The target is a Dabb family protein from Actinomycetes bacterium.

Target sequence: MIRHCVTLTFSPDATTEQLAAVEAGLATLPGAIDTIRAYSYGLDLGLAEGNASFVVVGDFASVADYQNYRDHPAHQEIVTTTIRPILVGRSAVQYEY

Starting binder sequence: RKISKEEMEKAAKEAGGEVEVKVKEVQTQIPGFTAFFFKFKFKKPVDKEKFKKKLKEKLEELKVKLVGLAASPDKKTFYGWAIQN

Computed backbone of the complex, before any changes:
């Protein structure tokens, strides 16, 4: 199993509509991309200074399945239309478990 | 007023014509918004930009904002996302 973990930091100027658009897009990916084995995401709770704004976690059977997800048209559309316009920071790791 | 899944399916089908449509209401953590997912399956390839324009117009009649529309490489499967405030 490959687990992809990404944290996103959004602009403080991001609107609730922009955040809703991000979440709505990500919520559709399990239905659009059949190589996703598990998928979760959520807003940071604000419990510590320096936290990112949002997290996405995805599980894949292989590196190839992760790469299929990364390059999938549905994923690319969400990144381009909802995430990139408000993104100010990103940190990511993929690990085997 | 919240648009029902049935109303969304009707609007999406009208925009696509001869298409198989599945609509799903999507849970969001952002208060005040309802989100929708669309999966479209056409028998023949469809021009993405023409379809996107029709879909956007139909959803705007319902005061629903089309957020994105992605096409499979063969232009026969489409994935759409929309929100309503």
């Amino acid at each position: 199993m490959i687990r992809h973990c990404v944290t996103l930091t959004f602009s403080p100027d991001a609107t609730t509509e922009q955040l809703a658009a991000v979440e709505a897009g990500l919520a559709t990916l399990p239905g659009a991309i059949d190589t996703i084995r598990a998928y979760s995401y959520g807003l940071d709770l604000g419990l510590a200074e320096g936290n990112a704004s949002f997290v996405v976690v995805g599980d894949f059977a292989s590196v190839a399945d992760y790469q299929n997800y990364r390059d999938h048209p549905a994923h690319q559309e969400i990144v381009t239309t909802t995430i990139r316009p408000i993104l100010v920071g990103r940190s990511a790791v993929q690990y085997e478990y | 007023r919240k648009i029902s899944k049935e109303e969304m399916e009707k609007a999406a089908k009208e925009a696509g014509g001869e298409v198989e449509v599945k609509v799903k209401e999507v849970q969001t953590q952002i208060p005040g918004f309802t989100a929708f997912f669309f999966k479209f399956k056409f028998k023949k390839p469809v021009d993405k930009e023409k379809f996107k324009k029709k879909l956007k117009e139909k959803l705007e009649e319902l005061k629903v904002k089309l957020v994105g529309l992605a096409a499979s490489p063969d232009k026969k499967t489409f994935y759409g996302w929309a929100i309503q405030n």

Every structure and binding outcome described here was predicted by computation, and none was measured.

## Step 1: I30L

The starting binder served as the first template, the best design so far. Its loop residue I30 lay against target T16, L19, A20 and L43. Scoring I30L suggested poorer binding. The variant could not be placed reliably on the target, leaving no contacts to explain the loss.

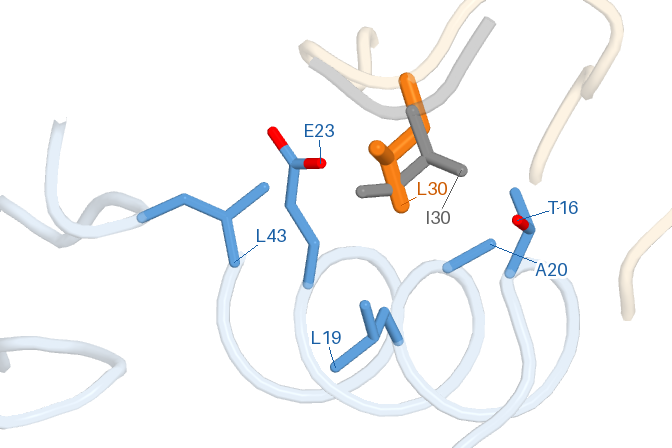
Binder I30L near target T16, L19, A20, E23 and L43, with the old side chain gray, the new one orange and target residues blue. Only one of the repeated predictions is pictured each time, with dashes for its possible hydrogen bonds; the description keeps to bonds found in a majority of the models.

## Step 2: Q29L

The neighboring Q29 rested against target E23 and hydrogen-bonded to it through the backbone. Here Q29L lowered predicted binding. Leucine kept both interactions, and binder F37 and Y79 even gained contacts, so the contacts did not account for the result. A greasy side chain may simply have been a poor neighbor for a carboxylate.

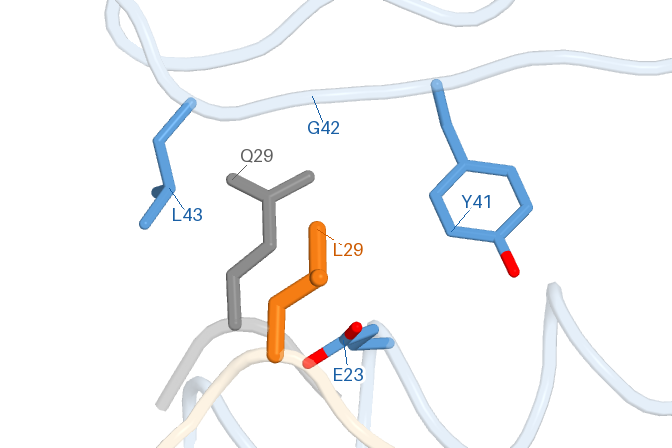
Binder Q29L beside target E23, Y41, G42 and L43.

## Step 3: I30L and F37N

I30L returned at the patch around target L19 and L43, together with F37N in strand 2, where phenylalanine had leaned on target T28. This variant was predicted to bind more strongly and became the template.

L30 made the same contacts as isoleucine. N37 hydrogen-bonded to the backbone of target A24 and T28 while touching A27 and T28, and binder Q29 picked up a bond to the target L43 backbone. Since I30L alone had lost ground, the asparagine probably made the difference, its amide fixing the strand against the target helix as a phenyl ring could not.

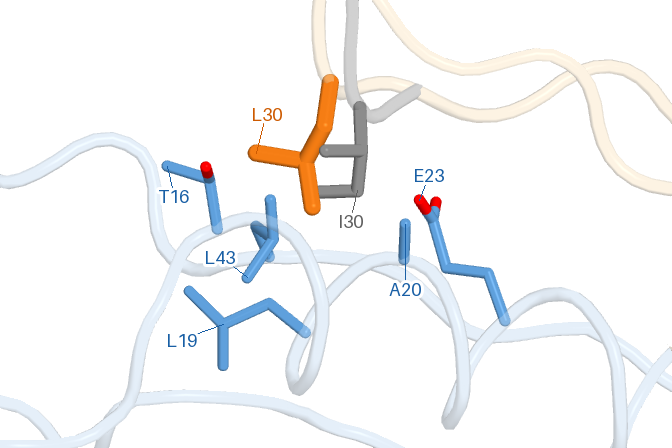
Binder I30L among target T16, L19, A20, E23 and L43.

## Step 4: Y79W

In strand 4, Y79 touched target A32. Scoring Y79W pointed to better binding, and the substitution was carried forward. Tryptophan kept A32 and also reached target H72, so the broader ring system seemed to bridge the helix and the nearby loop.

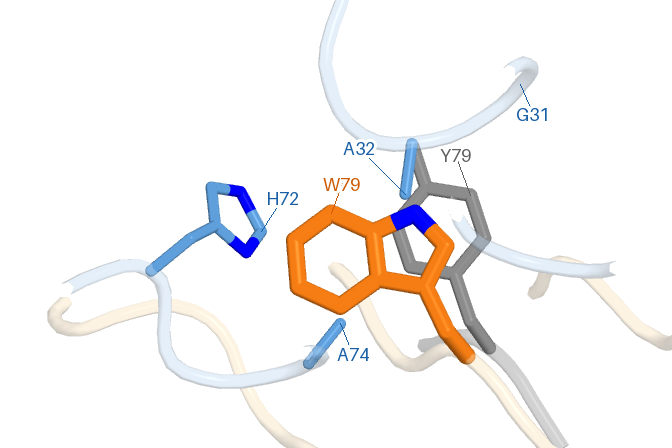
Binder Y79W with target G31, A32, H72 and A74.

## Step 5: F33R and A70F

Loop residue F33 covered target T16, E17 and A20, while A70 in strand 3 sat against target A74 and E77. Together, F33R and A70F sharply lowered predicted binding.

The new contacts looked attractive: R33 formed a hydrogen bond to T16 and a salt bridge with E17, and F70 extended to target T28 and A32. However, binder A35 and N37 lost their hold on target A24, and N37 also left A27. The added bulk may have pried the sheet off the helix, though neither substitution could be blamed alone.

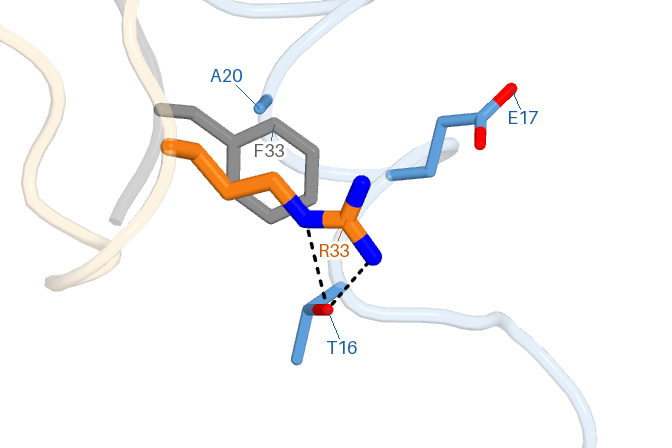
Binder F33R facing target T16, E17 and A20.

## Step 6: F33L and A70M

The same residues, F33 over target T16, E17 and A20 and A70 by target A74 and E77, became leucine and methionine. The variant was modelled as a far weaker binder than the template.

L33 reached only T16, and M70 found no partners beyond those of alanine. Binder A35 again left target A24, and N37 lost its bond to target T28. Reduced coverage at 33, crowding at 70, or both could have been responsible.

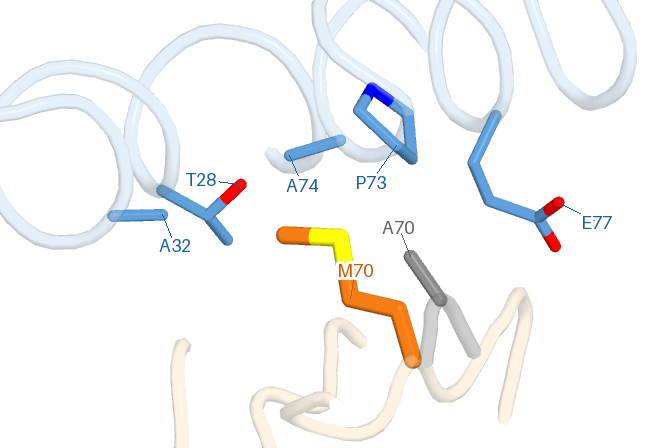
Binder A70M near target T28, A32, P73, A74 and E77.

## Step 7: Q29D and A82Q

Q29 engaged target E23 and the L43 backbone, whereas A82 in strand 4 only grazed target A24. Scoring Q29D with A82Q suggested much poorer binding.

D29 kept the backbone bond but brought its negative charge close to E23, making repulsion a likely contributor. Q82 found no lasting partner. Binder N37 also lost target A24 and A27, and the salt bridge from binder K48 to target E77 disappeared.

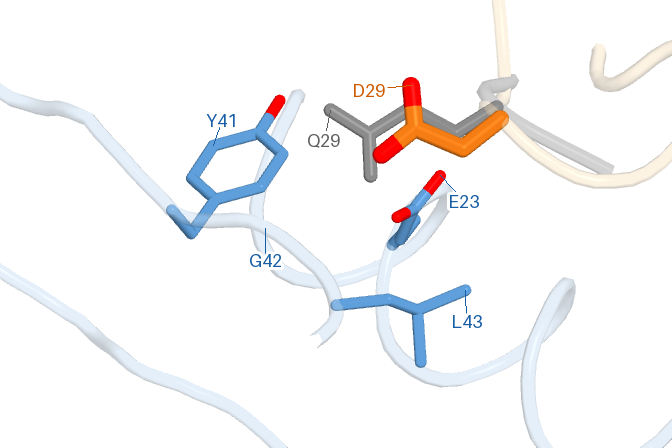
Binder Q29D next to target E23, Y41, G42 and L43.

## Step 8: L69W and I83S

L69 in strand 3 just brushed target E77, and I83 in strand 4 rested on target E17. Here L69W and I83S cut predicted binding severely. No dependable binding mode emerged, so the cause stayed open. Tryptophan might have been too large, or serine might have removed useful nonpolar surface.

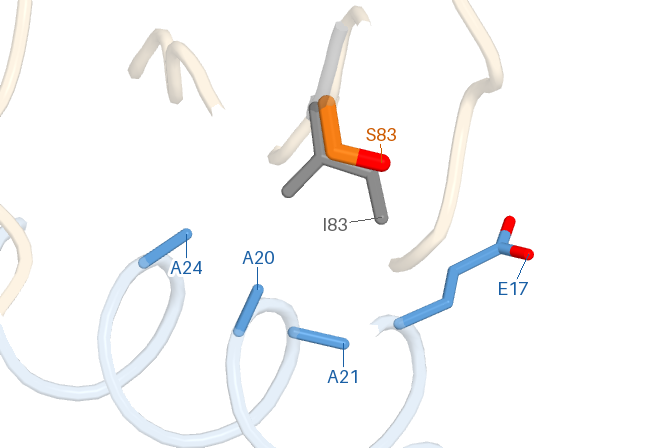
Binder I83S near target E17, A20, A21 and A24.

## Step 9: F33I and G80P

F33 spanned target T16, E17 and A20, and G80 in strand 4 made glancing contact with target T28. The F33I and G80P variant was predicted to bind more weakly than the template.

I33 no longer reached E17, and P80 remained marginal. Binder W79 lost target H72, and N37 lost its bond to target T28. Proline lacks the backbone NH needed for regular strand pairing, so it may have disturbed the sheet, on top of any cost from losing the aromatic ring.

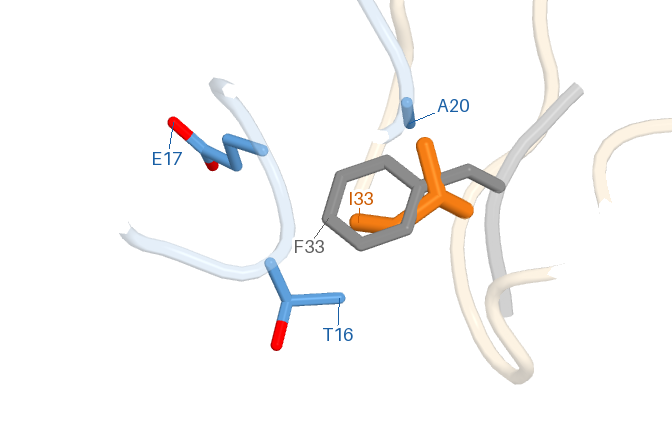
Binder F33I against target T16, E17 and A20.

## Step 10: T28Y and L30F

The binder's own T28 lightly touched target A20 and E23, while L30 occupied the patch of target T16, L19, A20 and L43. Scoring T28Y with L30F indicated poorer binding.

Y28 reached L43, but F30 gave up A20. Binder V26 shifted from target A27 to A20 and E23, Q29 lost its backbone bond to E23, and N37 lost its bond to target T28. The loop had apparently rearranged to fit the rings, at the expense of its hydrogen bonds.

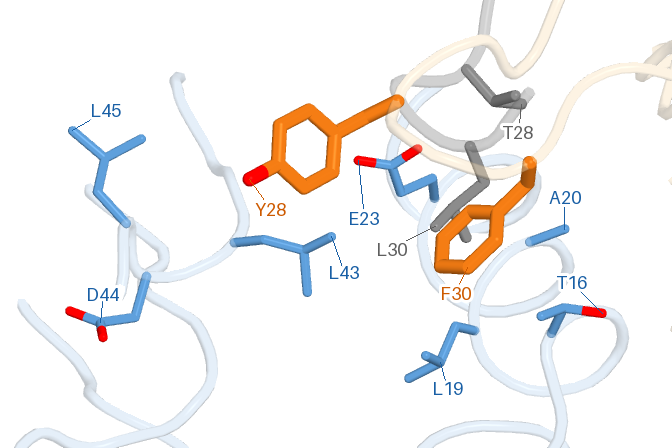
Binder L30F and T28Y with target T16, L19, A20, E23, L43, D44 and L45.

## Step 11: K48A and I83L

K48 in helix 2 formed a salt bridge with target E77, and I83 lay on target E17. Here K48A and I83L kept predicted binding about steady, and the template was retained.

A48 made no stable contact, while L83 moved onto target A20 and A21. Binder A70 gained target P73, and W81 gained target T82. Either the salt bridge was worth little, as is common for exposed ion pairs, or the new packing offset its loss.

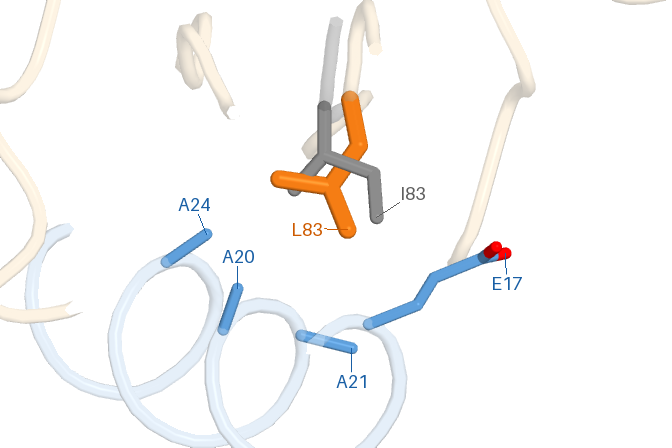
Binder I83L alongside target E17, A20, A21 and A24.

## Step 12: W79L

W79 stretched between target A32 and H72. The W79L variant was a far weaker binder than the template in the predictions. Leucine kept A32 but fell short of H72, and binder N37 slipped off target A27. Tyrosine had also lacked the H72 contact in the step 3 template, supporting the idea that this site rewarded tryptophan's reach.

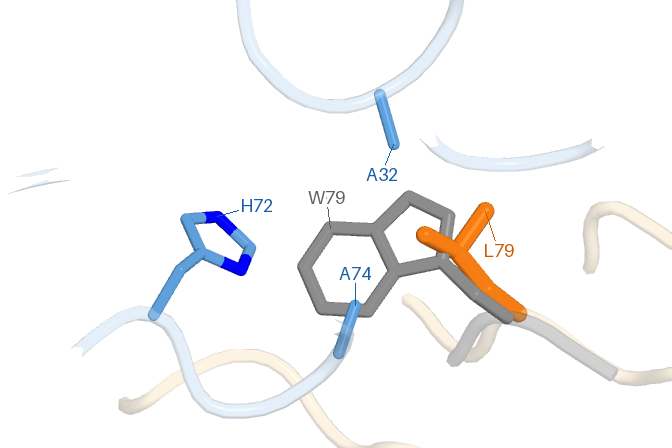
Binder W79L near target A32, H72 and A74.

## Step 13: L30E and A35L

L30 sat on target T16, L19, A20 and L43, and A35 in strand 2 met target A24. Scoring L30E with A35L suggested far poorer binding.

E30 had no persistent contact with the target, while L35 still touched only A24. A carboxylate is costly to bury against leucines, which probably explained why the patch was abandoned, although the larger residue at 35 may also have held the surfaces apart.

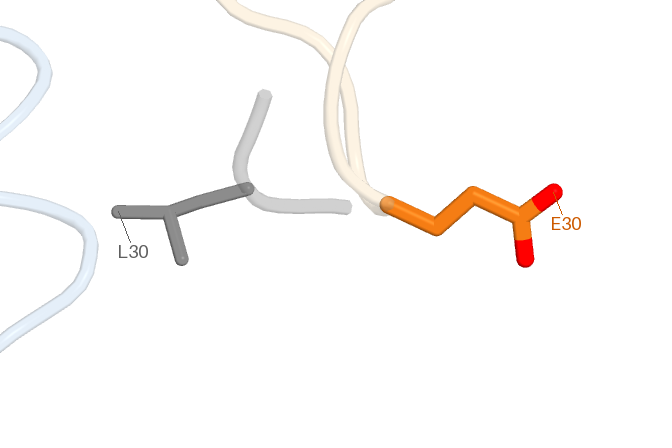
Binder L30E, with the old binder laid onto the new pose and no target residue close enough to be drawn.

## Step 14: K39G and A70K

K39 in strand 2 skimmed target G31, and A70 nestled against target A74 and E77. Here K39G and A70K greatly reduced predicted binding. The complex was too uncertain to interpret. Glycine could have loosened the strand, and lysine, despite the nearby E77, could have been too long, as with the earlier bulky replacements at 70.

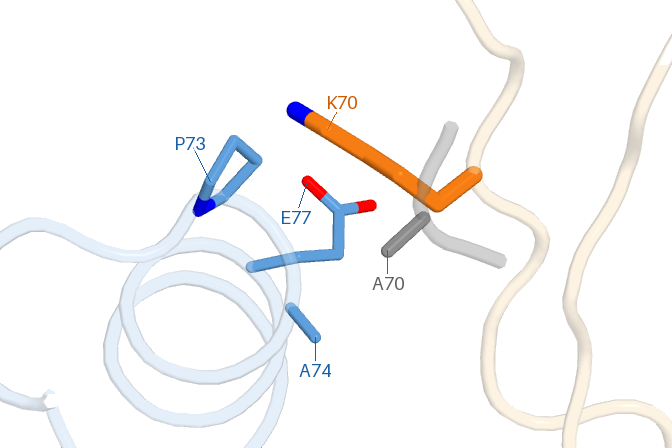
Binder A70K beside target P73, A74 and E77.

## Step 15: Q29S and K54L

Q29 contacted target E23 and bonded to the L43 backbone, while K54 in helix 2 had no consistent target partner. The Q29S and K54L variant was predicted to be a stronger binder and became the template.

S29 gave up L43 but kept the backbone bond to E23 and added a side-chain hydrogen bond to it. A neutral hydroxyl plausibly suited this carboxylate better than leucine or aspartate had. L54 stayed off the interface, but an effect through the binder's fold could not be excluded.

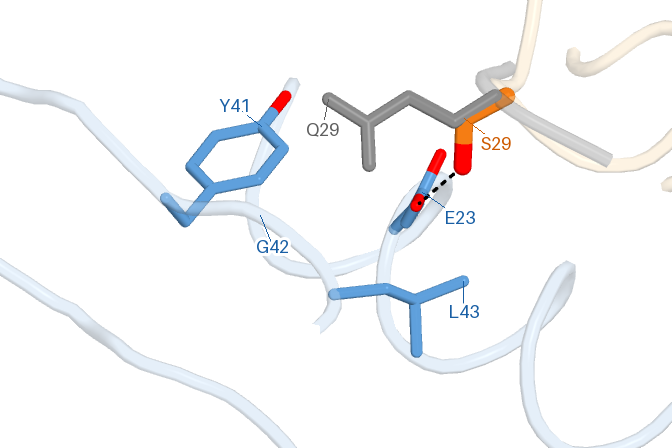
Binder Q29S with target E23, Y41, G42 and L43.

## Step 16: K48H and W81H

K48 paired with target E77, and W81 in strand 4 lay across target A24, G25, T28, E77 and I78. Scoring K48H with W81H suggested much poorer binding.

H48 lost the salt bridge, H81 kept only G25, T28 and I78, and binder N37 lost its hydrogen bonds to the target backbone. Because losing the bridge had been tolerated in step 11, the smaller, more polar ring at 81 was the likelier cause.

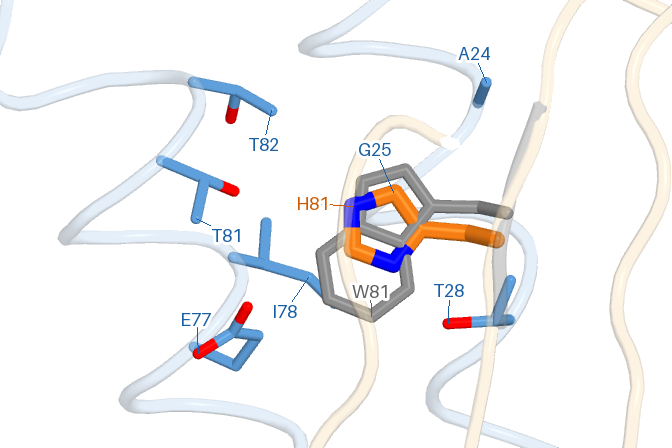
Binder W81H among target A24, G25, T28, E77, I78, T81 and T82.

## What the predictions favor

The best design came from step 15 and carried Q29S, I30L, F37N, K54L and Y79W. It was predicted to bind far better than the start, with a confidently modelled interface.

Final binder sequence: RKISKEEMEKAAKEAGGEVEVKVKEVQTSLPGFTAFNFKFKFKKPVDKEKFKKLLKEKLEELKVKLVGLAASPDKKTFWGWAIQN

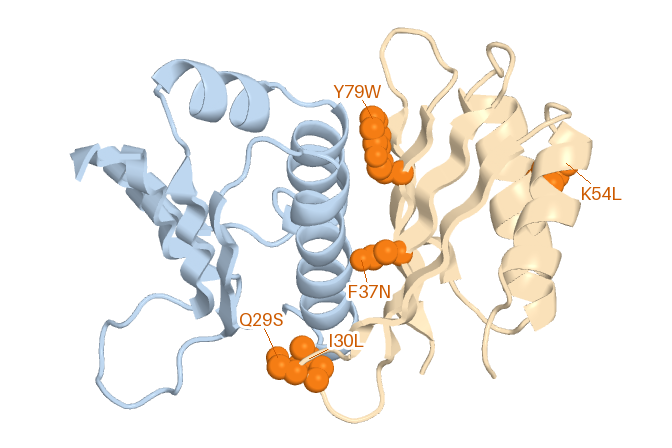
The final complex, with the target pale blue, the binder pale orange and side chains that differ from the start as orange spheres.

The predictions favored tryptophan at binder 79, reaching target A32, H72 and A74, and at 81, lying between the helices that carry target T28 and I78. They favored asparagine at 37, whose bonds to the backbone of target A24 and T28 weakened in many losing variants. In the loop, they favored a small neutral hydrogen-bond donor at 29 facing target E23, a branched aliphatic residue at 30 over target L19 and L43, and phenylalanine at 33 over target T16, E17 and A20. Leucine at 30 succeeded only once N37 was present.

Alanine seemed to suit binder 35 and 70, where the surfaces came close. Binder V26, V67 and I83 supplied further packing, and K65 and K48 paired with target E17 and E77, though K48 appeared dispensable. The changes to avoid were smaller residues at 79 or 81, acids at 29 or 30, leucine at 29, aromatic crowding at 28 and 30, bulk at 35 or 70, and proline in strand 4. Most of these were tested only in pairs, so the firmest evidence concerned position 79.